The target was the DNA polymerase beta-like N-terminal domain-containing protein of a Dehalococcoidia bacterium, possibly just one domain of it. Its site was a mostly helical surface with a few loop residues, faced by an antibody Fv.

Target sequence: MVSNKEIAELFDSMASLLEIKGDSIFKIRAYRRAARIIEQLPTPLEQAIKDGVNLMSIPGIGKAISNKIEEMVSTGKVATYERLKGELSPRNL

Starting Fv: VH: QVQLQQPGAELVKPGASVKMSCKASGYTFTRNIMTWVKQRPGQGLEWIGDIYPKSGDTNYNEKFKSKATLTVDTSSSTAYMQLRSLTSEDSAVYYCARPGSGGFSSGGAMAYWGQGTSVTVSS VL: DIVLTQSPVSLAVSLGQRATISCRASESVRWLMYDALYWYQQKPGQAPKLLIYRASNLASGIPARFSGSGSRTDFTLTIHPVEADDVATYYCQQNGRLPYTFGGGTKLEIK

Modelled complex:
Amino acid sequence: MVSNKEIAELFDSMASLLEIKGDSIFKIRAYRRAARIIEQLPTPLEQAIKDGVNLMSIPGIGKAISNKIEEMVSTGKVATYERLKGELSPRNL
Amino acid sequence: QVQLQQPGAELVKPGASVKMSCKASGYTFTRNIMTWVKQRPGQGLEWIGDIYPKSGDTNYNEKFKSKATLTVDTSSSTAYMQLRSLTSEDSAVYYCARPGSGGFSSGGAMAYWGQGTSVTVSS
Amino acid sequence: DIVLTQSPVSLAVSLGQRATISCRASESVRWLMYDALYWYQQKPGQAPKLLIYRASNLASGIPARFSGSGSRTDFTLTIHPVEADDVATYYCQQNGRLPYTFGGGTKLEIK
């Protein structure tokens, strides 16, 4: 079972990679905020997904972030993260 | 029971295209990545790319971006790979594969494989 | 691209003994909280078969005589005791960074 801490680390890592790339501050802040919200949730997101909870009902969790949470839980990878990580040199990370 | 059915062989001419199938059964097709792998005779394995059927999102090995196109037909639970501008270097066995159950826990390990399609490019 | 270098290219091991196969990555294969390194067995005419996922976890249905160890860039597949059914080629694979890559393979024979 994937923990909320693990899901939050995905979004923190996405934000960090976007900072290195010099991407939109609004996108970076959205991912950082999502990570903080997810860490503090009392209920595991994997269980909420199994129970059919609409993740967008969580303040601060929009469609893009909700889709990435579902992708990570179901597949173990997030395609946009894979591409972002692959674009950056390990030395720049 | 998870099964990935691939045609056994394809004989094609240089310069042509081939579109091969990977028909999935025994699982929720839309929620599992489908991966494609090349193996030339007597050589190792090369990752071509993958596709997530629910979104249609793809990742390609740069080596294969101009060669391969990955698609899905969710109504028939079938993944496709089209190879274009075929040369003798494209003669190989091509596998489709998907991760085991548990997604995140396996880290995307390819637990289920098709039997492979042997593509032969000859004049 | 992360290059996975396997050694040896081939080895012959007596029945009941230990086989050790190395996989060295040109860069860390870390993916968030785990090492994204996998081992596959392939026999002639067959598709690869998953043995080990995330460096050290035994795949479903795989005998406990297979084990994986290592971290970041240096990984080992161990087979102990070796049985006749283990004659095959073994590949490591990483999915920690695109493009995903395989090692060149190690052929195991019984001597």

All structures and binding changes here were computed, and none was observed experimentally. Binder residues are marked HC (heavy chain) or LC (light chain) and numbered sequentially along each chain; unmarked residues are the target's. Each step mutated the parent sequence, meaning the best design up to that point.

Step 1 introduced LC Y34→K/Y100→I. LC Y34, in CDR-L1, had grazed G76 and K77, while LC Y100, in CDR-L3, had hydrogen-bonded to E82. The mutant's predicted binding was greatly diminished. It could not be placed reliably on the target, so any blame on the missing hydroxyl or on a lysine near K77 remained conjecture.

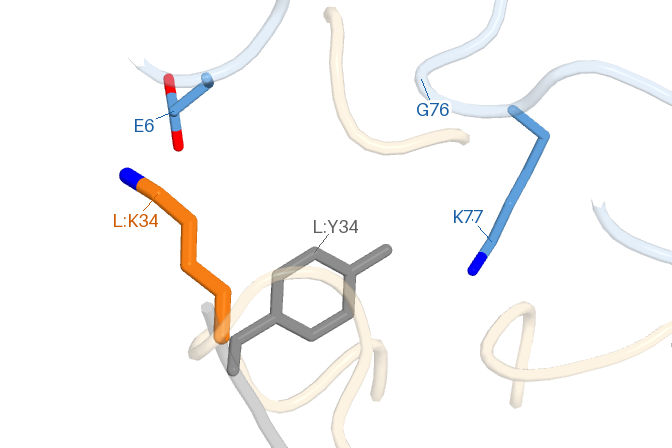
LC Y34→K with E6, G76 and K77; close-ups show the old side chain in gray, the new one in orange and target residues in blue. Throughout, dashed lines are the polar contacts of just the one model drawn; some don't hold up in repeat predictions, and the text doesn't count them.

Step 2 tried LC R97→T/Y100→V in CDR-L3. The arginine had lain against K85 and P90 and hydrogen-bonded to the backbone of K85 and L88; the tyrosine had bonded to E82. Compared with the parent sequence, this binder showed a large loss of predicted affinity. Again no dependable binding mode emerged. Both short replacements probably fell out of reach of these partners, though their effects could not be separated.

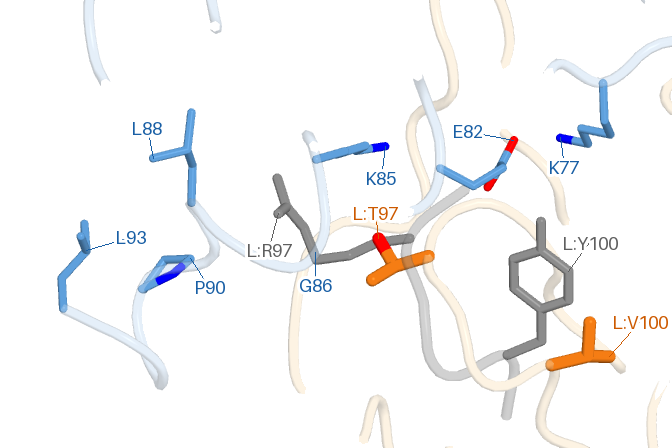
LC R97→T/Y100→V with target residues including E82, K85, L88 and P90.

Step 3 made HC T58→V/P99→T. HC T58, in CDR-H2, had bonded to R83 through its backbone, and HC P99, in CDR-H3, had no lasting target contact. The variant was modelled as an improved binder and became the parent sequence. The valine only brushed R83 and the new threonine only brushed T75, so the contacts did not explain the gain.

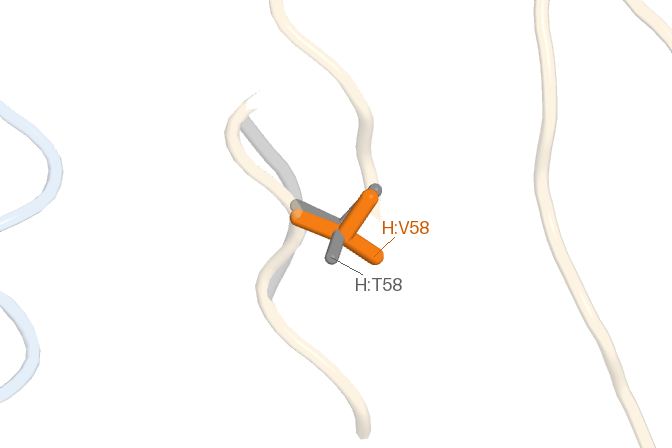
HC T58→V, with no target residue near enough to draw.

Step 4 tested LC Y100→R, replacing the tyrosine bonded to E82. Computed binding was sharply diminished. The arginine formed a salt bridge with E82 but sat close to the positive K77, and LC N95 lost a hydrogen bond to that lysine. Packing around K77 and R83 also shifted. A neutral donor probably suited this spot because it could engage the acid without repelling the nearby base.

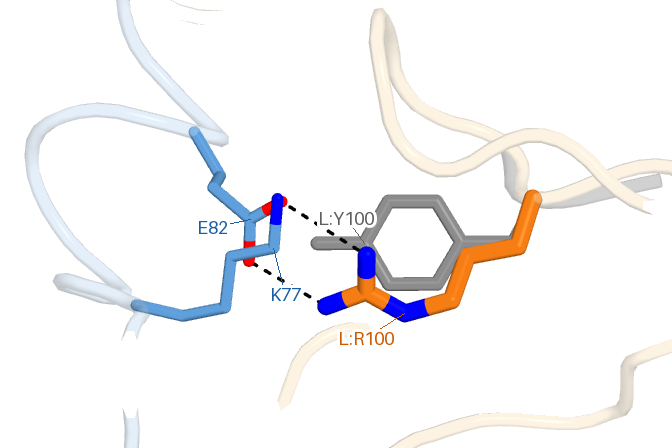
LC Y100→R beside K77 and E82.

Step 5 made HC R31→K in CDR-H1, where the arginine's backbone had hydrogen-bonded to S74. Relative to the parent sequence, predicted affinity was essentially unchanged, and the mutation was not kept. Lysine made the same bond, as expected of a contact that did not use the side chain.

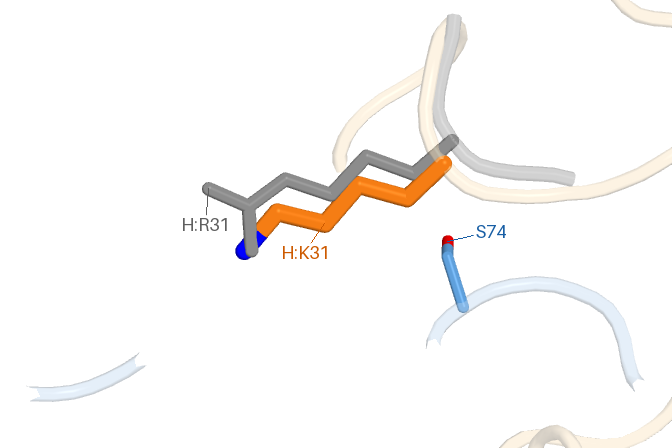
HC R31→K beside S74.

Step 6 introduced LC Y34→G/L98→V. The tyrosine had skimmed G76 and K77, and the CDR-L3 leucine had rested against E82 and R83. The variant behaved as a compromised binder in the prediction. Glycine made no persistent contact and valine hardly reached E82. HC I33 gained packing against K77, but LC N95 loosened its hold on that residue and LC R97 lost its bond to L88. The smaller side chains may have left CDR-L3 less well supported.

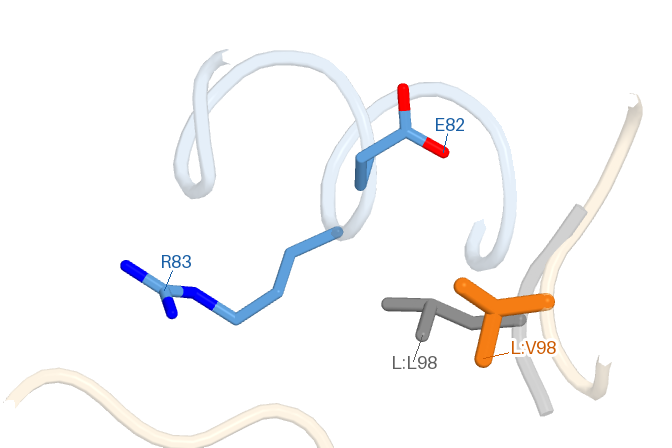
LC L98→V with E82 and R83.

Step 7 tried HC K54→A, at a CDR-H2 lysine salt-bridged to E70. The mutant's predicted binding was diminished. Alanine made no stable contact with the target, which suggested that the charge pair had been contributing.

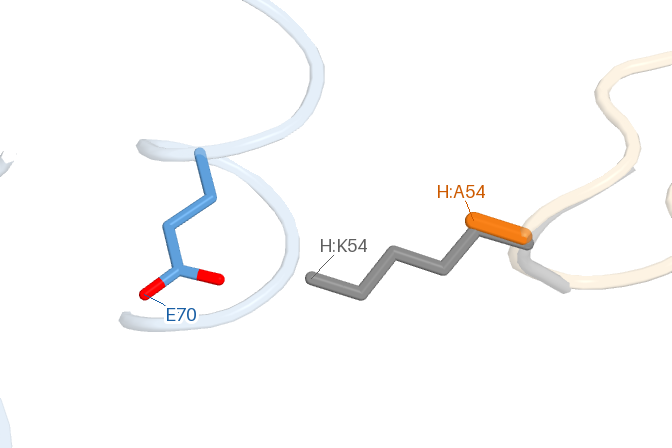
HC K54→A with E70.

Step 8 made HC I33→F/F104→Y. HC I33, in CDR-H1, had leaned on T75, while HC F104, in CDR-H3, had nestled among V2, E6, M72 and G76. Against the parent sequence, the binder showed a steep loss of computed affinity. Both new rings kept those contacts, and the tyrosine added a hydrogen bond to E6 and a backbone-to-backbone bond with V73. However, LC W31 came away from M72 and LC L98 from R83, suggesting that added bulk had shifted the light chain's seating.

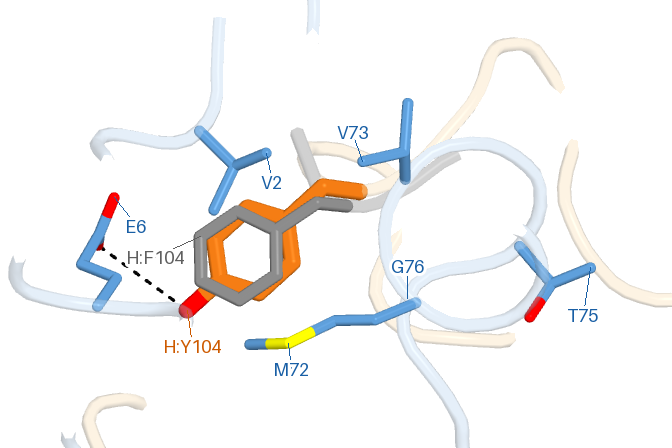
HC F104→Y among V2, E6, M72, V73, T75 and G76.

Step 9 tested HC F104→Y alone, at the ring lying against V2, E6, M72 and G76. The variant was modelled as roughly equivalent to the parent sequence and was not carried forward. Tyrosine kept the packing and again bonded to E6 and V73, without net benefit, perhaps because polar groups give up water to form such bonds. This pointed to HC I33→F, alone or in combination, as the trouble in step 8.

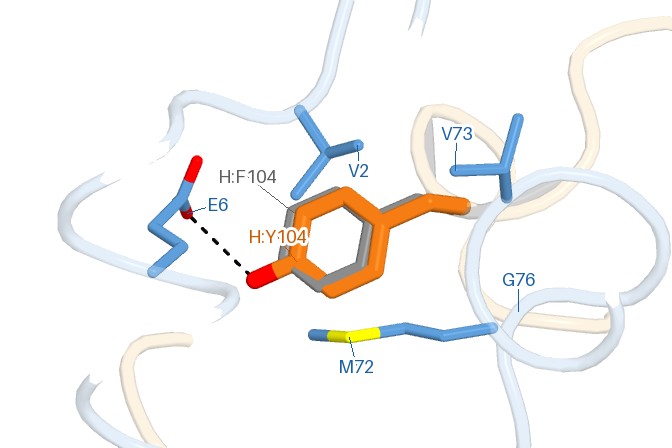
HC F104→Y among V2, E6, M72, V73 and G76.

Step 10 made LC L98→N, replacing the leucine that lay against E82 and R83. Predicted binding was severely diminished. Asparagine only grazed E82 and G86. The HC D57 salt bridge and HC N59 hydrogen bond to R83 both disappeared, as did the LC R97 bond to the K85 backbone. Since valine had also lost the packing, leucine's length and nonpolar surface together probably helped position R83 for its heavy-chain partners.

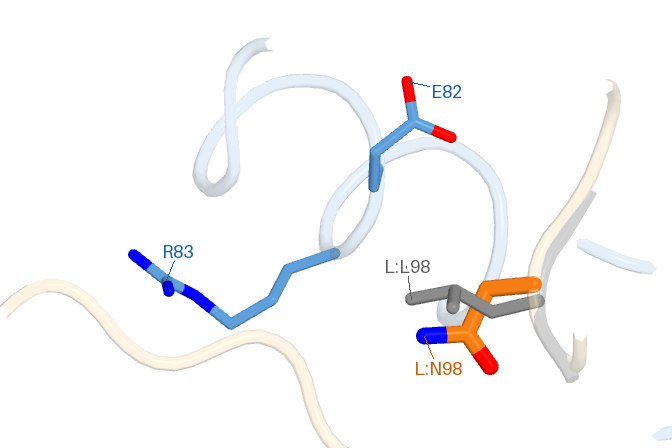
LC L98→N with E82 and R83.

Step 11 introduced HC K54→G/F104→L, changing the lysine paired with E70 and the ring set among V2, E6, M72 and G76. Compared with the parent sequence, the binder lost predicted affinity. Glycine did not engage the target, leucine touched only S3 and M72, and HC S105 lost a bond to the M1 backbone. Removing the lysine had already been costly in step 7, so the leucine's share was uncertain.

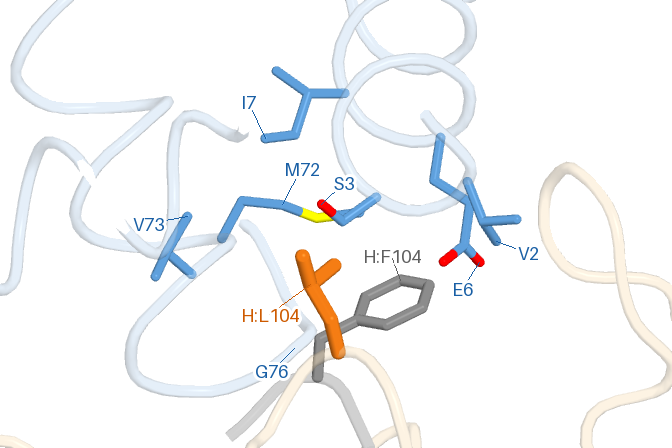
HC F104→L with target residues including V2, S3, E6, M72 and G76.

Step 12 tried LC Y34→A/G96→K. The tyrosine had lightly touched G76 and K77, and the CDR-L3 glycine had bonded to K85 through its backbone. The variant was computed to be a badly compromised binder. Lysine retained the backbone bond, while alanine had no lasting contact. LC W31 left its packing against M72 and K77, and LC R30 lost its backbone bond to K85. New contacts, including an LC W31 bond to Y81, apparently did not compensate. Either mutation could have displaced CDR-L1.

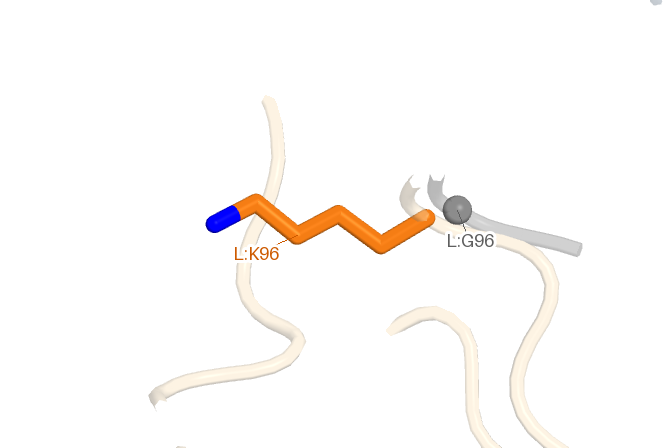
LC G96→K, with no target residue near enough to draw.

Step 13 made HC N59→K, at a CDR-H2 asparagine hydrogen-bonded to R83. The mutant's predicted binding was greatly diminished. No trustworthy placement was obtained, although a longer, positive side chain would plausibly crowd and repel R83.

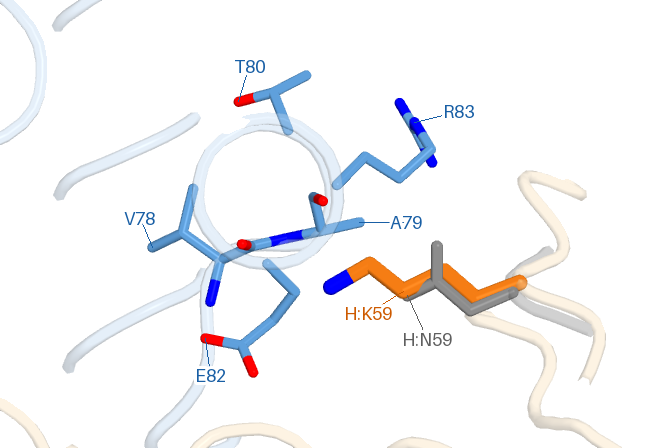
HC N59→K laid onto the parent sequence's pose, with V78, A79, T80, E82 and R83.

Step 14 tested HC N59→A at the same partner of R83. Relative to the parent sequence, the binder showed a large drop in computed affinity. Alanine made no persistent contact, and the HC D57 salt bridge to R83 was lost, along with LC W31 packing against M72 and the LC R97 bond to L88. With both lysine and alanine faring poorly, the amide itself seemed to help organize the contacts around R83.

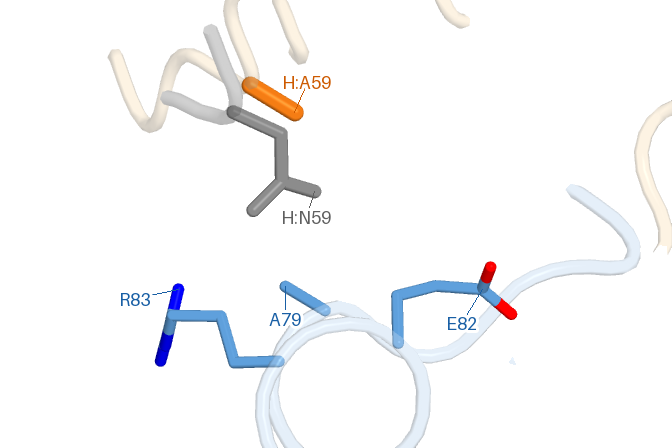
HC N59→A with A79, E82 and R83.

Step 15 made HC I33→S, where isoleucine had rested on T75. The variant was predicted to be an improved binder and became the parent sequence. Serine still lay against T75, and HC V58 gained a backbone hydrogen bond to R83. Together with the phenylalanine result, this suggested that a small residue here let the heavy chain settle more comfortably.

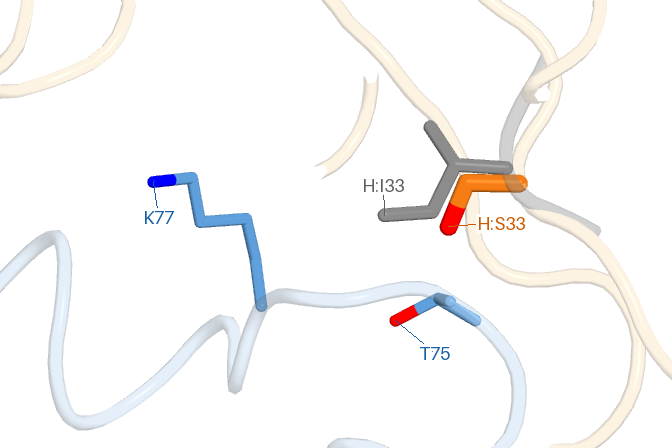
HC I33→S with T75 and K77.

Step 16 introduced HC N32→S/LC M33→S. The CDR-H1 asparagine had brushed S74 and T75, and the CDR-L1 methionine had lain across E6 and E9. Predicted binding was enhanced, and both mutations were kept. HC S32 made the same light contacts, whereas LC S33 hydrogen-bonded to E9. HC G107 gained a backbone bond to K77, and LC W31 reached L10. A hydroxyl plausibly suited the acidic patch better than methionine, but neither mutation was tested alone.

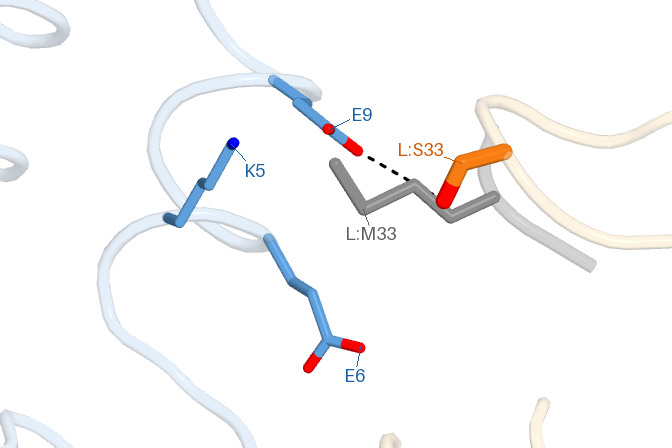
LC M33→S with K5, E6 and E9.

The best design carried HC N32→S/I33→S/T58→V/P99→T and LC M33→S. It was predicted to bind far better than the starting Fv, with a confidently modelled interface.

Final Fv: VH: QVQLQQPGAELVKPGASVKMSCKASGYTFTRSSMTWVKQRPGQGLEWIGDIYPKSGDVNYNEKFKSKATLTVDTSSSTAYMQLRSLTSEDSAVYYCARTGSGGFSSGGAMAYWGQGTSVTVSS VL: DIVLTQSPVSLAVSLGQRATISCRASESVRWLSYDALYWYQQKPGQAPKLLIYRASNLASGIPARFSGSGSRTDFTLTIHPVEADDVATYYCQQNGRLPYTFGGGTKLEIK

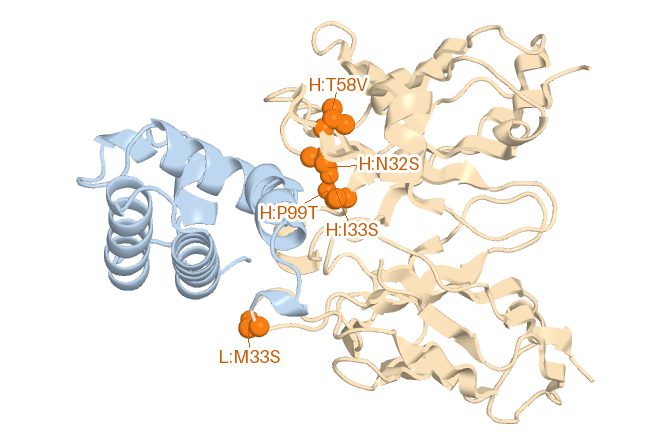
The whole final complex, with the target in pale blue, the binder in pale orange and side chains that differ from the start as orange spheres.

The predictions favored a binder that held the stretch from K77 to P90 with both chains. Around R83, that meant an amide at HC 59, an acid at HC 57 and leucine at LC 98. Near E82 and K77, it meant a neutral donor, tyrosine, at LC 100. A positive residue at HC 54 was favored opposite E70, and either phenylalanine or tyrosine served at HC 104 against V2, E6 and M72. The broad ring of LC W31 and the hydrogen bonds of LC Y34, LC N95 and LC R97 also carried the final interface, as did HC Y52 against E71 and T75, although these, like HC D57, were never mutated in isolation.

Small polar side chains were favored at HC 33 by T75 and, less certainly, at LC 33 by E9. The changes to avoid, on these predictions, were added positive charge beside K77 or R83, a bulky ring at HC 33, and shortening the side chains that reached E70, E82 and R83.